# Fitting a minibinder to thymidylate kinase

A binder at this site has to solve a mixed chemical problem. The target, thymidylate kinase from Alphaproteobacteria, presents the charged groups of Lys17, Asp96 and Arg97 close to a nonpolar patch formed by Pro41, Val55 and Phe71. Covering such a surface strips water from both, and any buried charge needs a new partner.

Target sequence: MQRGFFITLEGGEGAGKTTLLANLQARLRSQGHEVVLTREPGGTPGAEAIRALLVTGSADRWTALSELCLFFAAREDHLDRLIRPALARGAIVLCDRFSDSTRAYQGQAGGAGRAAVDMLDQLIVGTTQPDLTLILDIDPAIGLKRAAARRGHEDRFEGKAFAFHTALRAAYLEIAATYPARCAVLDAATAPQELADVAWSTLNARLNLA

Starting design, a three-helix minibinder of 65 residues: MPSSDEAIERFRAQYREAKRTGDLDAFVDRVKAYLRDHYGIDVDAFDSDSDAFYAYLGFLREVRQ

Structure prediction before any mutation:
Amino acid sequence: MQRGFFITLEGGEGAGKTTLLANLQARLRSQGHEVVLTREPGGTPGAEAIRALLVTGSADRWTALSELCLFFAAREDHLDRLIRPALARGAIVLCDRFSDSTRAYQGQAGGAGRAAVDMLDQLIVGTTQPDLTLILDIDPAIGLKRAAARRGHEDRFEGKAFAFHTALRAAYLEIAATYPARCAVLDAATAPQELADVAWSTLNARLNLA
Amino acid sequence: MPSSDEAIERFRAQYREAKRTGDLDAFVDRVKAYLRDHYGIDVDAFDSDSDAFYAYLGFLREVRQ
Repeated sequence: MQRGFFITLEGGEGAGKTTLLANLQARLRSQGHEVVLTREPGGTPGAEAIRALLVTGSADRWTALSELCLFFAAREDHLDRLIRPALARGAIVLCDRFSDSTRAYQGQAGGAGRAAVDMLDQLIVGTTQPDLTLILDIDPAIGLKRAAARRGHEDRFEGKAFAFHTALRAAYLEIAATYPARCAVLDAATAPQELADVAWSTLNARLNLA
Repeated sequence: MPSSDEAIERFRAQYREAKRTGDLDAFVDRVKAYLRDHYGIDVDAFDSDSDAFYAYLGFLREVRQ
């Protein structure tokens, strides 16, 4: 019986996660796998409603801890209604961001902190940890320039990442160092096809796909 | 060439003023317009992705410090 695999993609803005996800989905399907492509926060009607709560209202709408609880409420709904059922039927789940995004963004100073993230992750995610996390590493200035060009805004682009983008890159590299068995750091400055080839090779080396 | 630290400091000043005057909703509108105009990030768009979502929240957290 073919087991499901839970694969997450992580990294800063503009690293090329969307293009890579589409490429990996196509390759996995060509080998006969059922693929569920999803994202966080979101992926279910309940999780999408919570996503909306996180980006609407005044700048002070949520405390850091309330915000963290909303992220995990969305994640619990997503796990219960989409991810766990897919894994149980042997599907491969490709998820655009997951708990490592919460560690990187909400686990820093000024957020609810890493200890709170890890406690909620243990409670909510439990044993449904990713089998593989692809961390797309790129200089934030390059990634933001790519994103701006893709959106037709390259001529307005200010040319430098915010300080928090540099901190996020460092946080992702620290996560990869903490969980080396499930994390692989990929050079996202490479061309999209080269990145896809390396990601594919990584999946095959790290996972026993049948 | 980079003005992202200057932009953060500018928005920090606007945040403190908006908090003092009770205009935090108007402040959020300015942040969203800035991100749309300079980065092409539209967190309210129907097809908004996870990158747009996290960029908005990260920017707000940085500004509120």

All structures and binding outcomes here are computed predictions, not measurements.

## The nonpolar patch and its rim

The first mutant is L24V+F27W+I41V+L57K. The binder's Leu24 and Phe27 rest on the target's Asp60 and Ala59, Ile41 grazes its Arg151, and Leu57 lies against its Val55 and Phe71. Relative to the starting design, predicted binding deteriorates. The new Lys57 forms a salt bridge to the target's Glu67 but gives up the nonpolar packing. That may be a poor trade, though the other changes could share the blame.

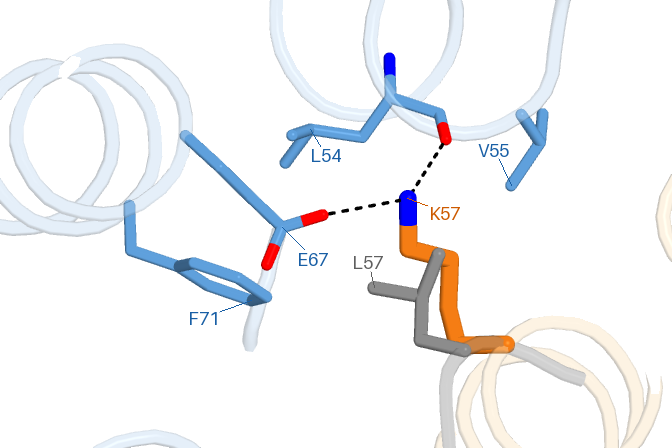
L57K near the target's Leu54, Val55, Glu67 and Phe71, with the old side chain gray, the new one orange and target residues blue. Dashes in these pictures mark polar contacts in a single prediction; the description keeps to bonds found in a majority of the models.

In F53Y+A55L, the binder's Phe53 starts out nestled among the target's Pro41, Arg51, Leu54, Val55 and Phe71, while Ala55 skims its Glu13 and Phe164. Predicted affinity stands far below that of the starting design. Tyr53 loses the target's Arg51, and Leu55 presses on its Glu13. A hydroxyl in greasy surroundings or extra bulk beside an acid could each be costly.

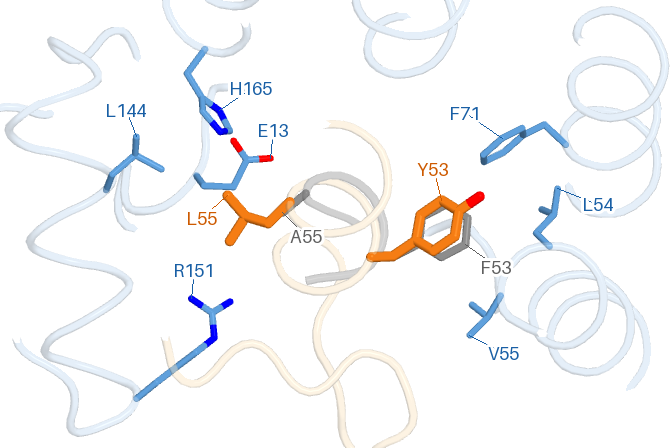
F53Y+A55L with the target's Glu13, Leu54, Val55 and Phe71.

I8L+V28L alters the binder's Ile8, which touches the target's Phe162, and Val28, which touches its Ser58 and Ala59. The model flags a large possible loss of affinity. Leu8 only brushes the target's Lys160, and Leu28 keeps Ala59 alone. These contacts do not readily explain so steep a drop.

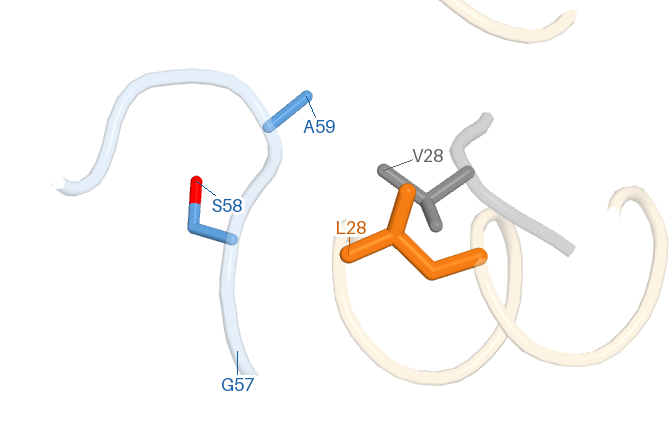
V28L beside the target's Gly57, Ser58 and Ala59.

Y34W+L57V replaces the binder's Tyr34, on the target's Phe162, and Leu57, on its Val55 and Phe71. Computed binding is sharply reduced. Trp34 keeps its partner, while Val57 holds Phe71 but no longer reaches Val55. Valine is shorter and less comfortable in a helix, which may matter, but the tryptophan is not cleared. The starting design remains in place.

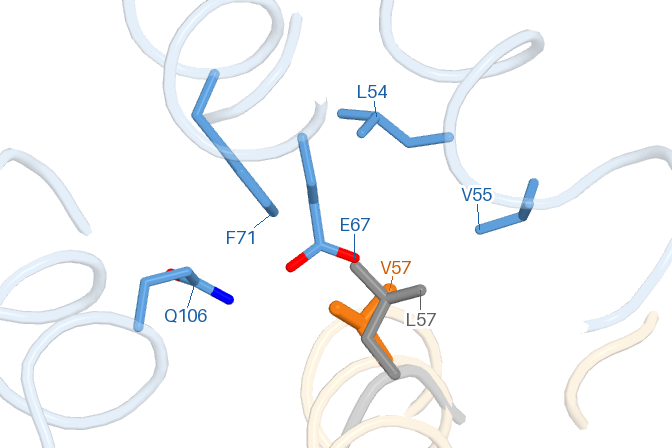
L57V with the target's Leu54, Val55, Glu67 and Phe71.

## The charged cluster and nearby helix 3

S50T adds a methyl group to the binder's Ser50, which sits loosely among the target's Arg39, Glu40, Arg51, Asp96 and Arg97. As a result, predicted affinity increases, and this becomes the best design so far. Thr50 packs against the target's Arg39, Asp96 and Arg97 and hydrogen-bonds to the latter pair. The methyl probably fills spare room and steadies the hydroxyl.

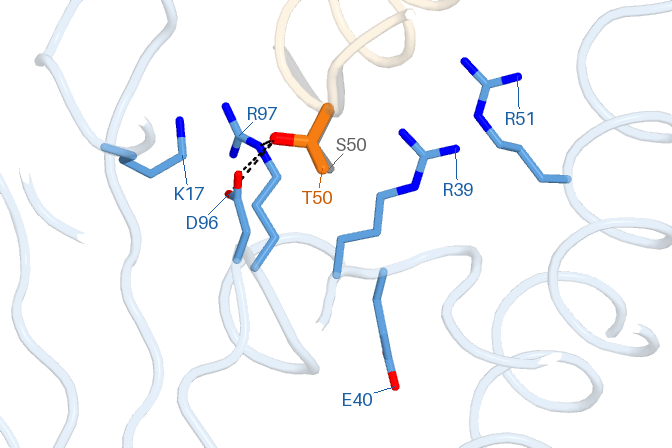
S50T among the target's Arg39, Glu40, Asp96 and Arg97.

D51N+R64Q neutralizes the binder's Asp51, salt-bridged to the target's Lys17 and Arg97, and Arg64, salt-bridged to its Asp60. Expected affinity falls steeply relative to the best design so far. Asn51 still hydrogen-bonds to those basic residues but loses the target's Gly14 backbone, and Gln64 turns to its Ala59 backbone. Neutral amides seem to be poor substitutes for ion pairs, though I cannot say which loss matters more.

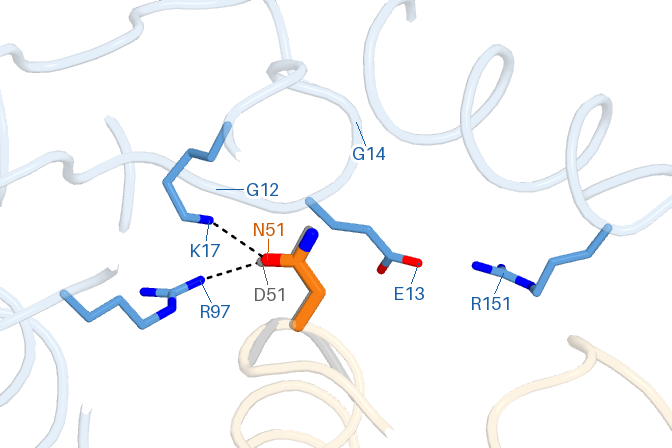
D51N with the target's Gly14, Lys17 and Arg97.

Y56W enlarges the binder's Tyr56, which leans on the target's Val55. Predicted binding deteriorates badly. The model cannot place the binder with confidence, so there are no new contacts to read. The indole may simply be too large here.

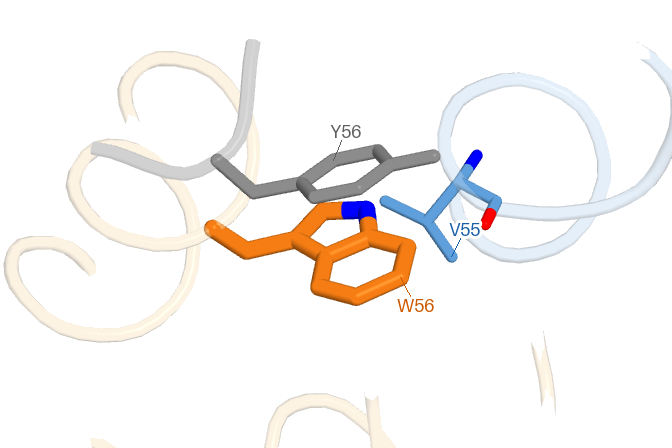
Y56W beside the target's Val55.

## Around the target's 57–60 loop and Arg51

In S3T+D25E, the binder's Ser3 has no lasting contact, and Asp25 hydrogen-bonds to the backbone of the target's Ser58. Modelled affinity stands above that of the best design so far, and both changes are kept. Glu25 packs along the target's Gly57 and Ser58, while Thr3 just reaches its Ala161. The longer acid may fit the loop better, but neither change is tested alone.

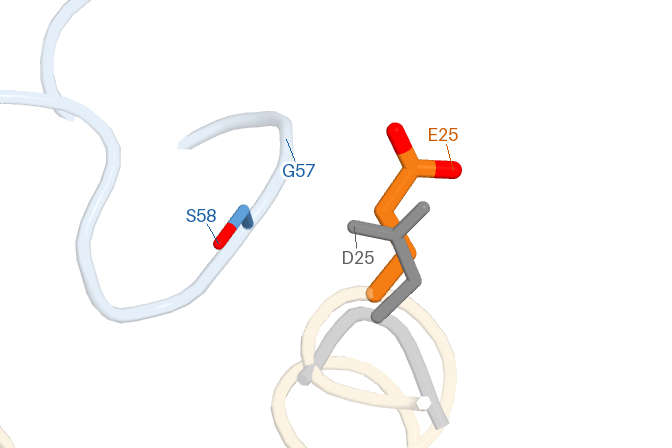
D25E with the target's Gly57 and Ser58.

L60I reshapes the binder's Leu60, which rests on the target's Ala59. The prediction suggests no real effect on affinity, and leucine stays. Ile60 makes only glancing contact with that alanine, so close packing here seems to count for little.

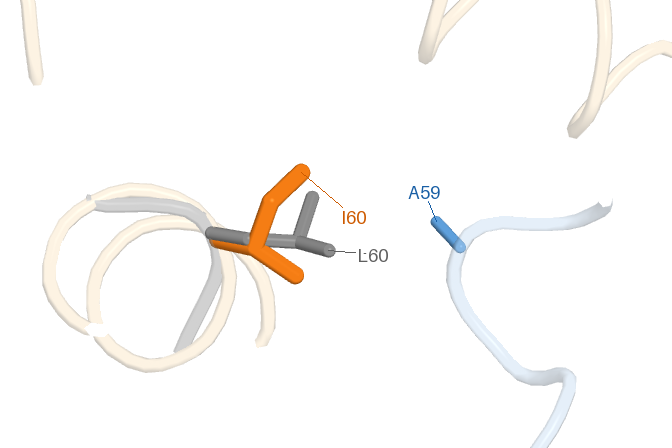
L60I beside the target's Ala59.

D47M replaces the binder's Asp47, a loop residue that lightly touches the target's Arg39. Predicted binding is reduced, and the change is dropped. Met47 packs on the target's Arg51 and Ala52 and makes a backbone hydrogen bond to its Arg39. However, the pose shifts, and the binder's Met1 loses the target's Glu13, Ala161 and Phe164. The local gain apparently costs more elsewhere.

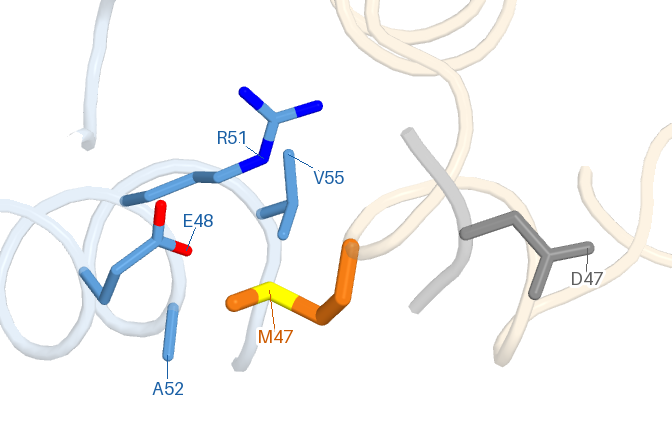
D47M near the target's Arg51, Ala52 and Val55, with the old binder laid onto the new pose.

## The flanks of helices 2 and 3

Next is H38N+A52S+Y56F+G58Q. The binder's His38 grazes the target's Arg151 and His153, Tyr56 lies on its Val55, and Ala52 and Gly58 have no stable partners. With these changes, predicted affinity increases, and all are carried forward. Gln58 now packs on the target's Phe164 and Phe56 keeps its Val55, while Asn38 and Ser52 add little or no contact. Replacing glycine may both stiffen the helix and extend the interface, although the credit belongs to the set.

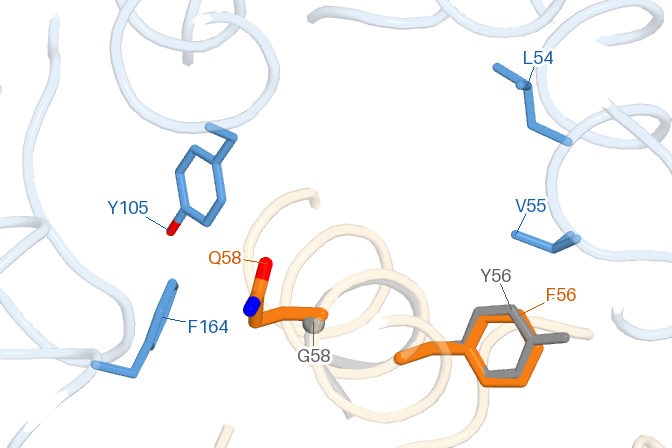
Y56F+G58Q with the target's Leu54, Val55, Tyr105 and Phe164.

R64K swaps the binder's Arg64, paired with the target's Asp60, for another base. Computed affinity stays about level, and arginine is retained. Lys64 preserves the salt bridge and adds a hydrogen bond to the target's Ala59 backbone. Either positive side chain seems to serve.

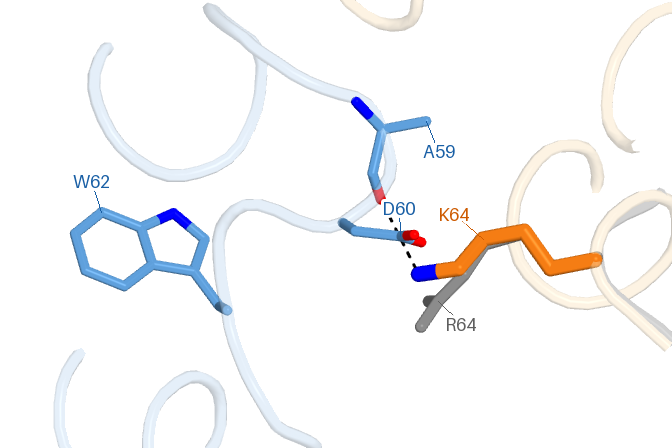
R64K with the target's Ala59, Asp60 and Trp62.

Y39R removes the binder's Tyr39, which packs on the target's His153 and makes a backbone hydrogen bond to its Arg151. Relative to the best design so far, predicted binding deteriorates. Arg39 finds a salt bridge to the target's Asp155, but the old contacts go, as do those of the binder's Met1. An ion pair on a flexible loop probably cannot repay that loss.

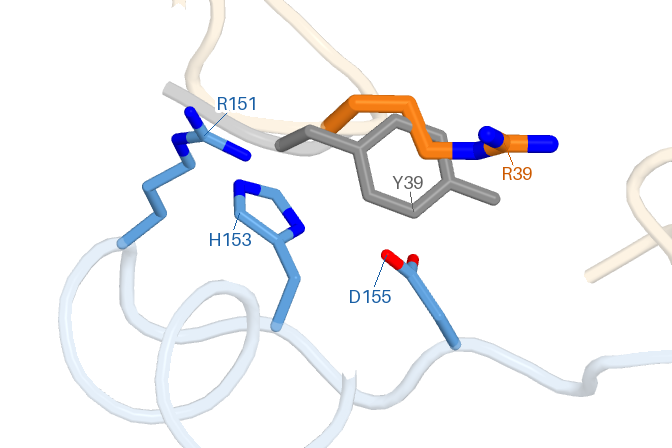
Y39R with the target's Arg151, His153 and Asp155.

## The aromatic center and its surroundings

K19F+F53N+Y54F+Q58N involves the binder's Lys19, paired with the target's Asp60; Phe53, in its nonpolar patch; Tyr54, against its Phe71, Arg97, Ser101 and Tyr105; and Gln58, on its Phe164. Predicted affinity stands far below that of the best design so far. No reliable pose emerges. Putting a small amide in place of the well-packed Phe53 is my main suspect, though nothing isolates it.

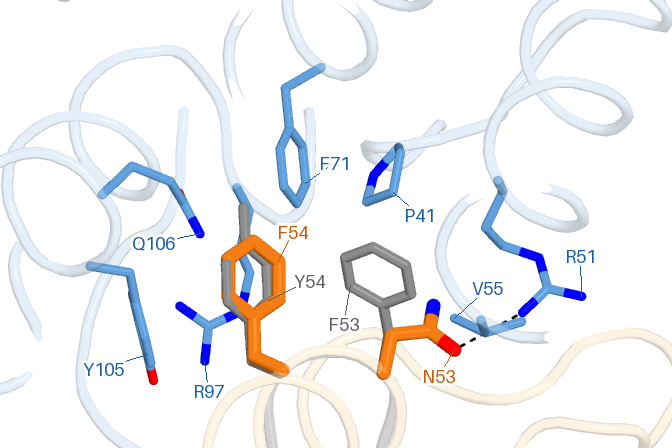
Y54F+F53N with the target's Pro41, Val55, Phe71, Arg97 and Tyr105.

L24E+D49E+Y54W+L57D alters the binder's Leu24, lying along the target's Ser58, Ala59 and Asp60; Asp49, loosely near its Arg39 and Arg51; Tyr54, against its Phe71 and Tyr105; and Leu57, also on Phe71. The model flags a severe possible loss of affinity. Again the binder's position is uncertain. Acids placed near the target's Asp60 and Glu67 could be repelled, and tryptophan may crowd the tyrosine's site.

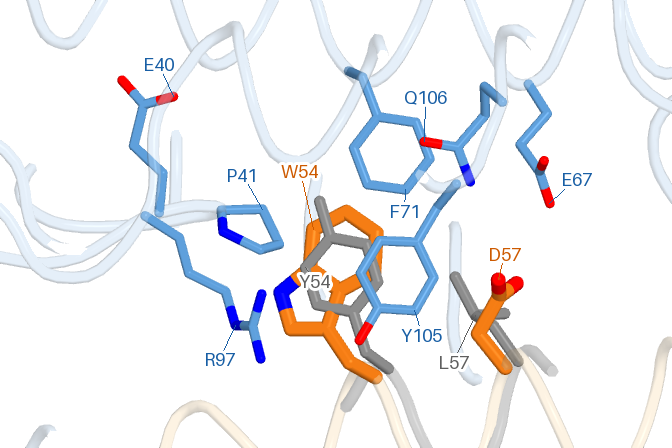
Y54W+L57D with the target's Glu67, Phe71, Arg97 and Tyr105.

In M1Q+E25V+T50H+Y54F, the binder's Met1 starts against the target's Glu13, Ala161 and His165, and Glu25 against its Gly57. Thr50 bonds to the target's Asp96 and Arg97, and Tyr54 touches its Phe71, Arg97, Ser101 and Tyr105. Predicted binding is greatly reduced. His50 turns toward the target's Glu40 and Arg51, Phe54 loses its Ser101, and Gln1 and Val25 move to its Arg156 and Ser58. Losing the threonine's hydrogen bonds is a plausible cause, perhaps one of several.

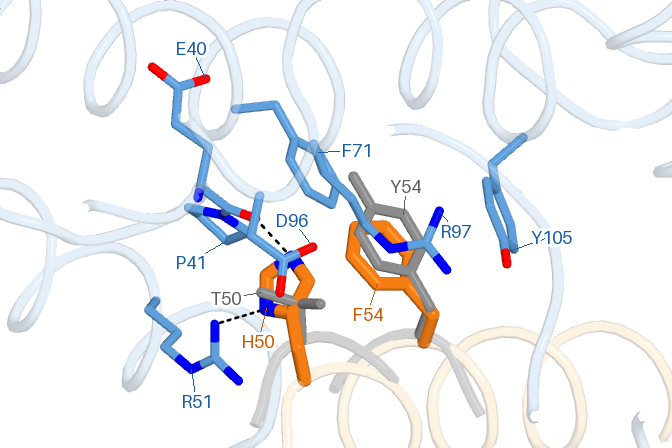
Y54F+T50H with the target's Glu40, Arg51, Phe71, Asp96, Arg97 and Tyr105.

## What the target wants

The best design overall carries S3T+D25E+H38N+S50T+A52S+Y56F+G58Q. It is predicted to bind far better than the start, with a confidently modelled interface.

Final sequence: MPTSDEAIERFRAQYREAKRTGDLEAFVDRVKAYLRDNYGIDVDAFDSDTDSFYAFLQFLREVRQ

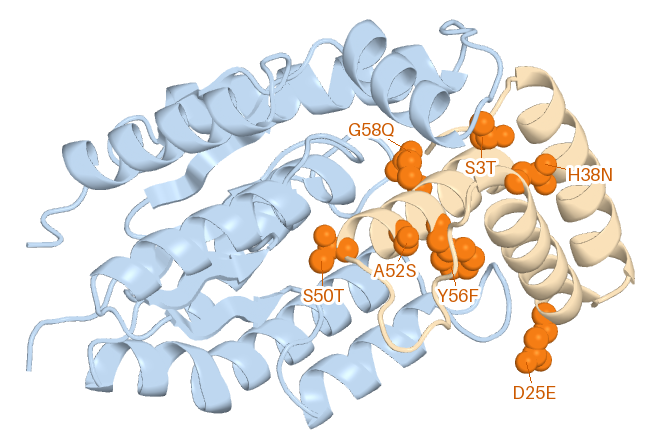
The final complex, target pale blue and binder pale orange, with side chains that differ from the start as orange spheres.

The predictions favor an interface carried by the binder's third helix. The clearest preference is for threonine at 50, a small hydroxyl-bearing residue that fits against the target's Asp96 and Arg97. Evidence from combined changes favors an acid at 51 for the target's Lys17 and Arg97, and Phe53, Tyr54 and Leu57 around its Phe71. Binder position 56 accommodates phenylalanine or tyrosine, and Gln58 offers contact with the target's Phe164.

At the rim, the predictions favor keeping the binder's Tyr39 and Asp47, a positive residue at 64 for the target's Asp60 and, less certainly, Glu25 along the neighboring loop. They argue against tryptophan at 56, polar or charged replacements in the nonpolar patch, and new contacts won by displacing established ones.